Client: I have an antibody Fv against the helix-turn-helix domain of an IS150 InsJ-like protein from Candidatus Berkelbacteria. How does it sit?

The target: MSEPIKKEIKEEILFRIKNEGLSVPDAAKHYGINNRTIYGWLAKAGINNPSSQKLRELANENNRLYTIIGRLTCELGRLKRGRSCK

The starting Fv: VH: DVQLVESGGGLVQPGGSRKLSCSASGFEIRLYAMHWVRQAPEKGLEWVAYIRSNGGNKYYADTVKGRFTISRDDPKNTLFLQMTSLRSEDTAMYYCVRGGFYPGKHIIDFWGQGTTLTVSS VL: DIVMTQATSSVPVTPGESVSISCRSSKSVEDPEFFRLLYWFLQRPGQSPQLLIYRITKRASGVPDRFSGSGSGTAFTLTISRLEAEDVGVYYCMQHLTGELTFGAGTKLELK

Consultant: The structures and binding effects here are computed, with no experimental measurement behind them. Numbering is sequential along each chain. VH covers target Arg16, the Asn19 to Leu22 turn, Asp26 and His30. VL gathers around target Phe15 and forms salt bridges with Glu8 and Lys18.

Client: What does VH Arg30→Tyr do?

Consultant: It ranks worse. Arg30 forms a salt bridge with target Asp26, which neutral tyrosine cannot replace, and the variant has no reliable pose.

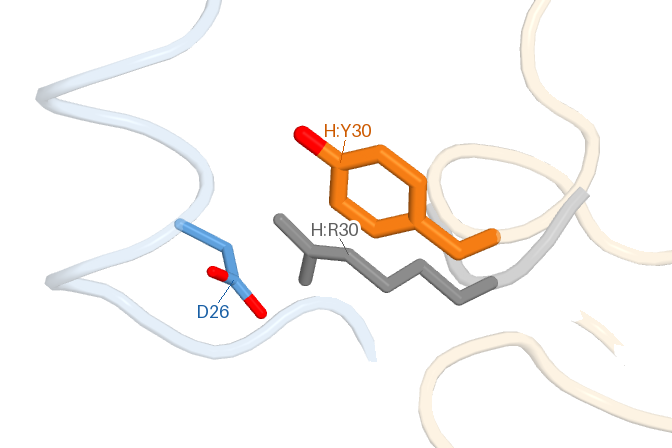
VH Arg30→Tyr near target Asp26, with the old side chain gray, the new one orange and target residues blue. The close-ups each come from a single predicted structure, whose polar contacts are dashed; only those that persist from model to model count as bonds in the text.

Client: And VH Leu31→His, Ala33→Asn and Asn54→Phe together?

Consultant: The modelled interaction gets weaker. Leu31 rests on target Asp26 and His30, Ala33 on Glu20, and Asn54 hydrogen-bonds to the Gly21 backbone. The new placement is uncertain, and no single swap can be blamed.

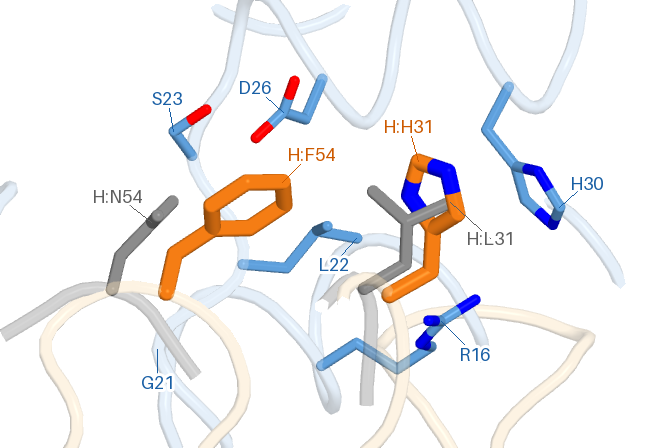
VH Asn54→Phe and Leu31→His near target Arg16, Gly21, Asp26 and His30.

Client: How about VH Tyr32→Phe, Ser53→Asn and Lys105→Tyr?

Consultant: This ranks worse, with no dependable pose. Phenylalanine lacks the hydroxyl for Tyr32's bond to target His30, and asparagine may crowd the turn where Ser53 bonds. Lys105 has no steady contact to lose.

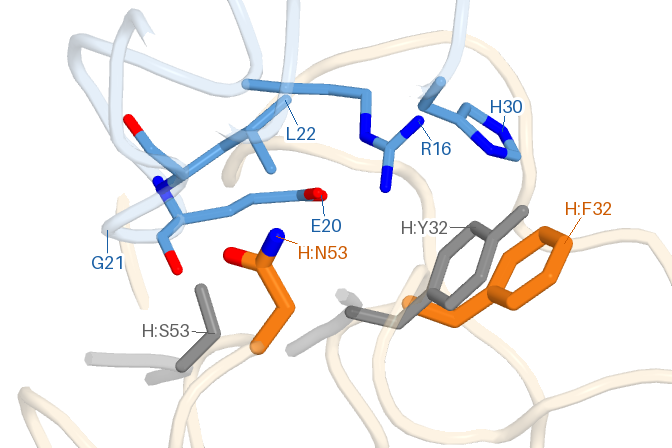
VH Ser53→Asn and Tyr32→Phe near target Arg16, Glu20, Gly21 and His30.

Client: VL Phe35→Glu alone?

Consultant: The modelled interaction weakens. Phe35 lies against target Glu11, so repulsion between like charges is plausible, though the new pose is unresolved.

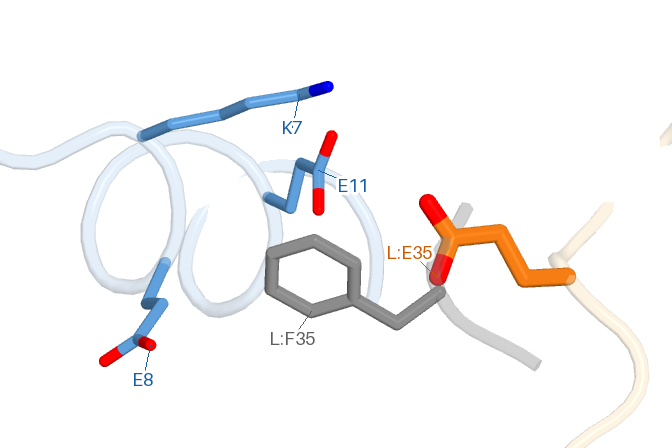
VL Phe35→Glu near target Lys7, Glu8 and Glu11.

Client: What about VH Gly100→Ser?

Consultant: It ranks worse. Gly100 hydrogen-bonds through its backbone to target Glu20. Even a small side chain may hinder that approach, but there is no firm pose to confirm it.

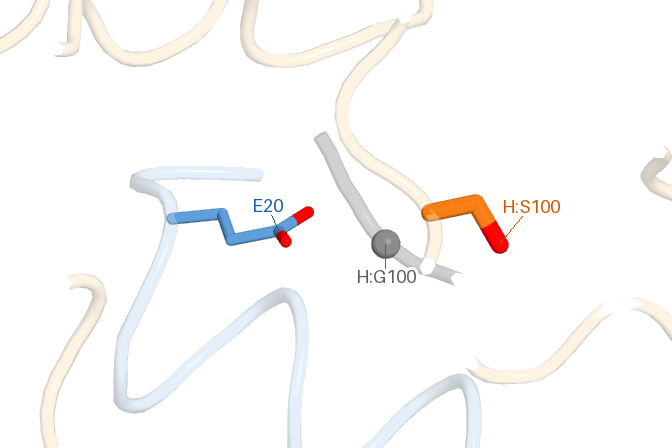
VH Gly100→Ser beside target Glu20.

Client: Suppose I combine VH Ser53→Ala and Gly104→Ser with VL Lys58→Arg?

Consultant: The modelled interaction gets stronger, and this becomes the parent, the design that further swaps build on. Ala53 gives up serine's side-chain hydrogen bonds but keeps the backbone bond to target Glu20 and nestles against Gly21. Arg58 preserves the Glu8 salt bridge, while position 104 still has no steady contact. VH Leu31 leaves target His30, and VL Phe35 leaves Glu11. These contacts don't clearly explain the gain.

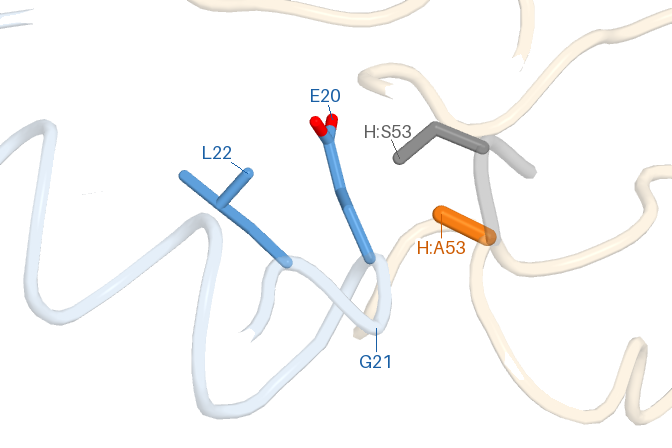
VH Ser53→Ala beside target Glu20, Gly21 and Leu22.

Client: What of VL Arg58→Tyr, His96→Leu and Gly99→Leu?

Consultant: That ranks far worse, without a trustworthy pose. It removes the charge paired with target Glu8 and the ring against Phe15, and adds bulk where Gly99 grazes Phe15 and Asn19. Any of these could matter.

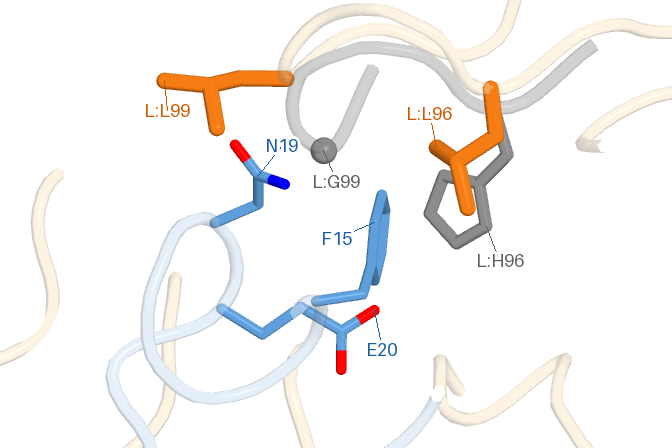
VL His96→Leu and Gly99→Leu near target Phe15, Asn19 and Glu20.

Client: VH Phe101→Met with VL Arg55→Pro and Leu97→Lys?

Consultant: The modelled interaction is much weaker, and the placement unclear. Phe101 and Leu97 make little contact, but Arg55 bridges target Glu8 and Glu11 in the parent. Losing that charge is a likely contributor.

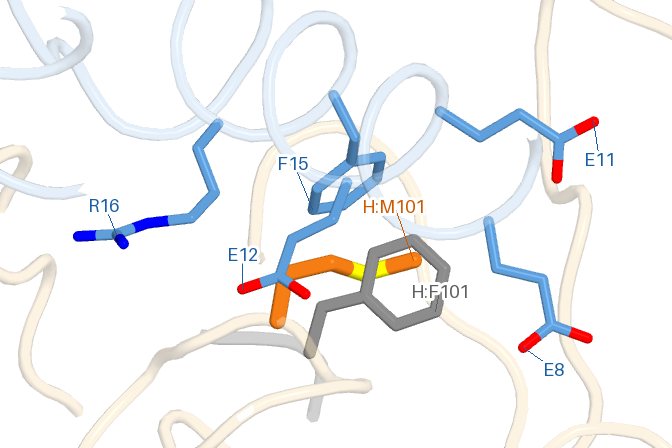
VH Phe101→Met near target Glu12, Phe15 and Arg16.

Client: And VH Arg30→Asn and Tyr102→Lys with VL Thr98→Lys?

Consultant: The variant ranks worse and finds no convincing pose. The bridge to target Asp26 is again sacrificed, along with the ring on Glu12, while Thr98 only brushes Asn19. The effects can't be separated.

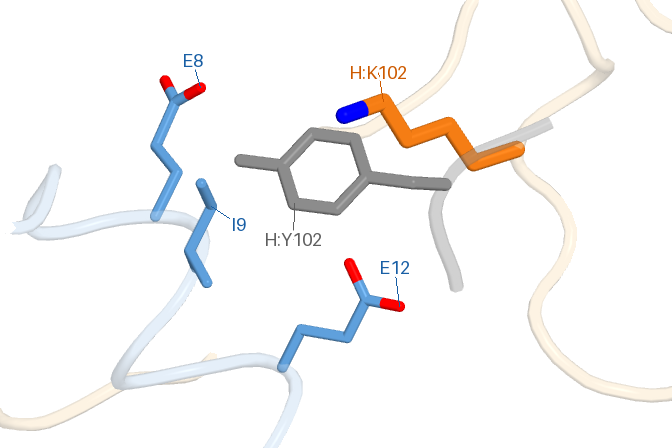
VH Tyr102→Lys near target Glu8, Ile9 and Glu12.

Client: How does VH Asn54→Tyr fare?

Consultant: Its modelled interaction is weaker. Asn54 bonds to the target Gly21 backbone, and tyrosine may be too long for that spot, although its position is uncertain.

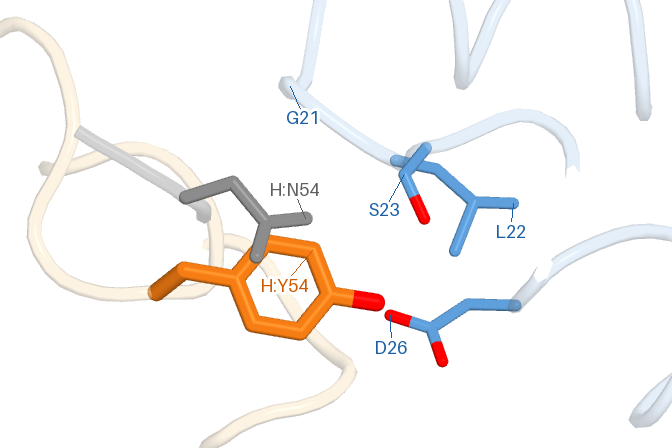
VH Asn54→Tyr near target Gly21, Leu22, Ser23 and Asp26.

Client: VH Ala33→Tyr and Phe101→Glu with VL Phe35→Tyr?

Consultant: Together they rank far worse, with no settled pose. Neither phenylalanine has a steady contact in this parent. Ala33 sits against target Glu20, so crowding there is one possible cause.

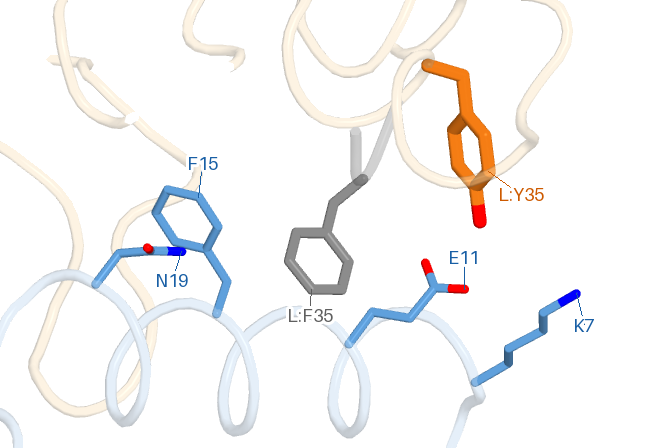
VL Phe35→Tyr with target Lys7, Glu11, Phe15 and Asn19.

Client: What about VH Gly55→Phe and Asn57→Asp with VL Thr98→Ile?

Consultant: The modelled interaction weakens sharply, and the docking is doubtful. The VH positions have no steady contact and Thr98 just skims target Asn19, so contacts don't explain it.

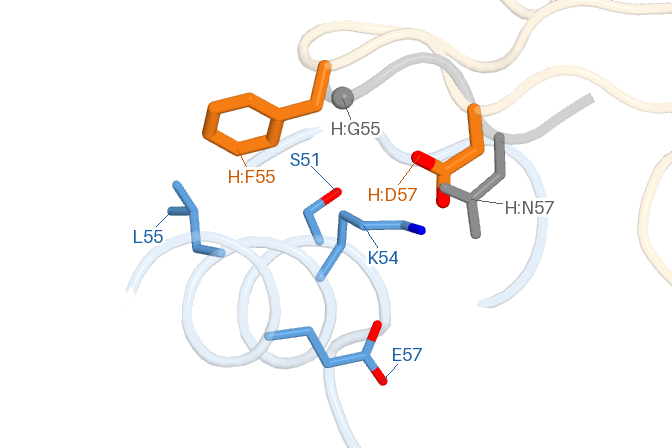
VH Asn57→Asp and Gly55→Phe with target Ser51, Lys54, Leu55 and Glu57.

Client: And VH Asn54→His and Tyr102→Phe with VL Glu33→Asn?

Consultant: This ranks better and is the new parent. His54 trades the target Gly21 bond for packing along Leu22, Ser23 and Asp26, with hydrogen bonds to Asp26 and the Ser23 backbone. A compact polar ring may suit that spot better than tyrosine does. Phe102 keeps Glu12 and also reaches Phe15 and Arg16. Glu33 hardly touches Lys18 in the previous parent, whereas Asn33 meets Ala45.

Elsewhere, VH Leu31 gains target Leu22, VL Leu97 bonds to Asn19, and VL Arg55 exchanges its Glu8 salt bridge for a backbone bond. The three swaps share the credit.

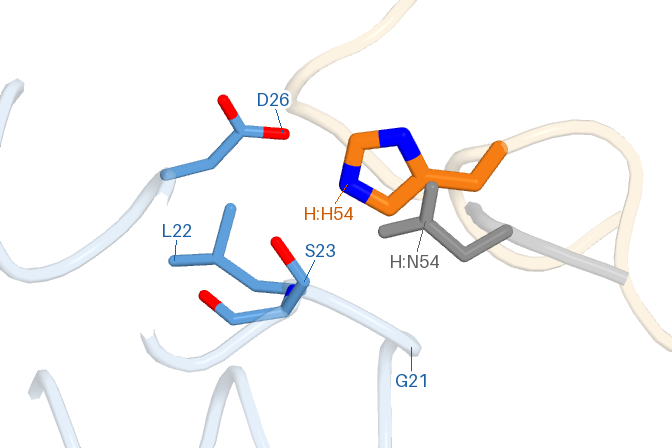
VH Asn54→His beside target Gly21, Leu22, Ser23 and Asp26.

Client: VH Gly55→Thr?

Consultant: It ranks worse. Neither residue holds a steady target contact. Since phenylalanine here also belongs to a poorer variant, the loop may need glycine's flexibility.

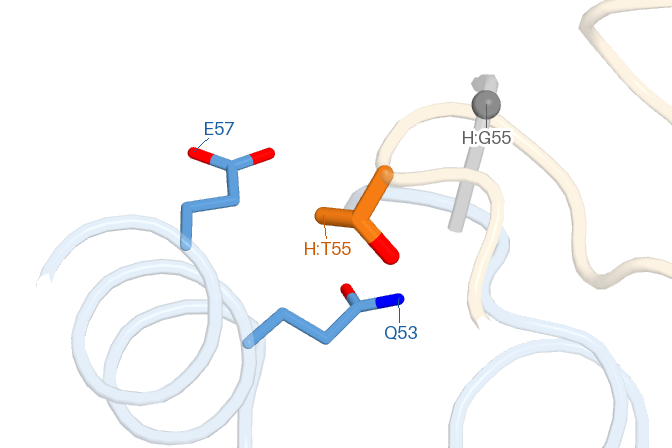
VH Gly55→Thr with target Gln53 and Glu57.

Client: What does VH Ala53→Pro with VL Phe34→Val and Arg58→Pro do?

Consultant: The modelled interaction gets far weaker, leaving no credible pose. Proline lacks a backbone NH, which could break Ala53's bond to target Glu20, and it cannot replace Arg58's bridge to Glu8. Phe34 only grazes Glu11 in this parent.

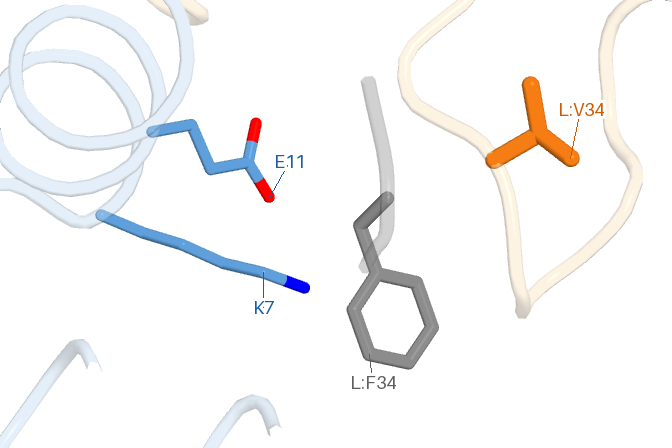
VL Phe34→Val near target Lys7 and Glu11.

Client: How about VH Ala33→Lys?

Consultant: It ranks far worse. Ala33 touches target Glu20, so a positive charge looks attractive, yet no clear pose emerges. Asparagine and tyrosine here also appear in poorer variants, suggesting there is little room.

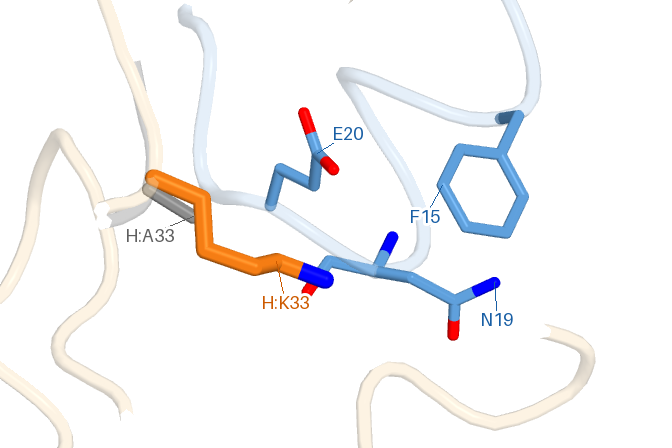
VH Ala33→Lys near target Phe15, Asn19 and Glu20.

Client: And VL Phe35→Gly?

Consultant: The modelled interaction strengthens, and the swap is kept. Phe35 is back against target Glu11 in the parent, while glycine scarcely reaches it. VH Arg52 loses its packing on Asn19, and VH His54 its Ser23 bond. Contacts don't explain the gain. Perhaps removing bulk without adding charge lets the loop settle, with neighboring Phe34 now on target Leu14, Phe15, Lys18 and Ile47.

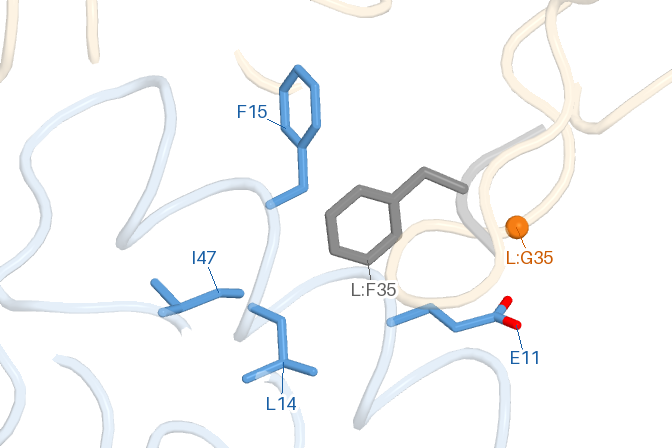
VL Phe35→Gly near target Glu11, Leu14, Phe15 and Ile47.

Client: Which design is best overall?

Consultant: That last variant. It ranks far better than the start, with a moderately confident predicted interface. It carries VH Ser53→Ala, Asn54→His, Tyr102→Phe and Gly104→Ser, plus VL Glu33→Asn, Phe35→Gly and Lys58→Arg.

Its sequence: VH: DVQLVESGGGLVQPGGSRKLSCSASGFEIRLYAMHWVRQAPEKGLEWVAYIRAHGGNKYYADTVKGRFTISRDDPKNTLFLQMTSLRSEDTAMYYCVRGGFFPSKHIIDFWGQGTTLTVSS VL: DIVMTQATSSVPVTPGESVSISCRSSKSVEDPNFGRLLYWFLQRPGQSPQLLIYRITRRASGVPDRFSGSGSGTAFTLTISRLEAEDVGVYYCMQHLTGELTFGAGTKLELK

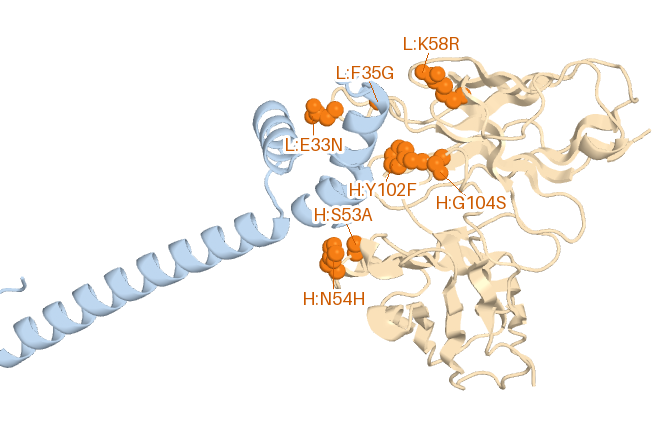
The whole final complex, target pale blue and binder pale orange, with side chains that differ from the start as orange spheres.

Client: So what does this target want?

Consultant: The predictions favor positive charges facing its acidic residues: VH Arg30 at Asp26, VL Arg55 at Glu11 and VL Arg58 at Glu8. Around target Phe15 they favor rings and hydrophobic side chains, namely VH Phe102 and VL Phe34, Leu37 and His96. At the target's turn they favor small residues at VH 33, 53 and 100, leaving room for backbone hydrogen bonds, with VH Arg52 bonding alongside and VH His54 reaching Asp26.

Glycine is preferred at VH 55 and VL 35. The predictions argue against bulk near target Glu20, tyrosine at VH 54, an acid facing target Glu11 and, on grouped swaps alone, proline at contact positions.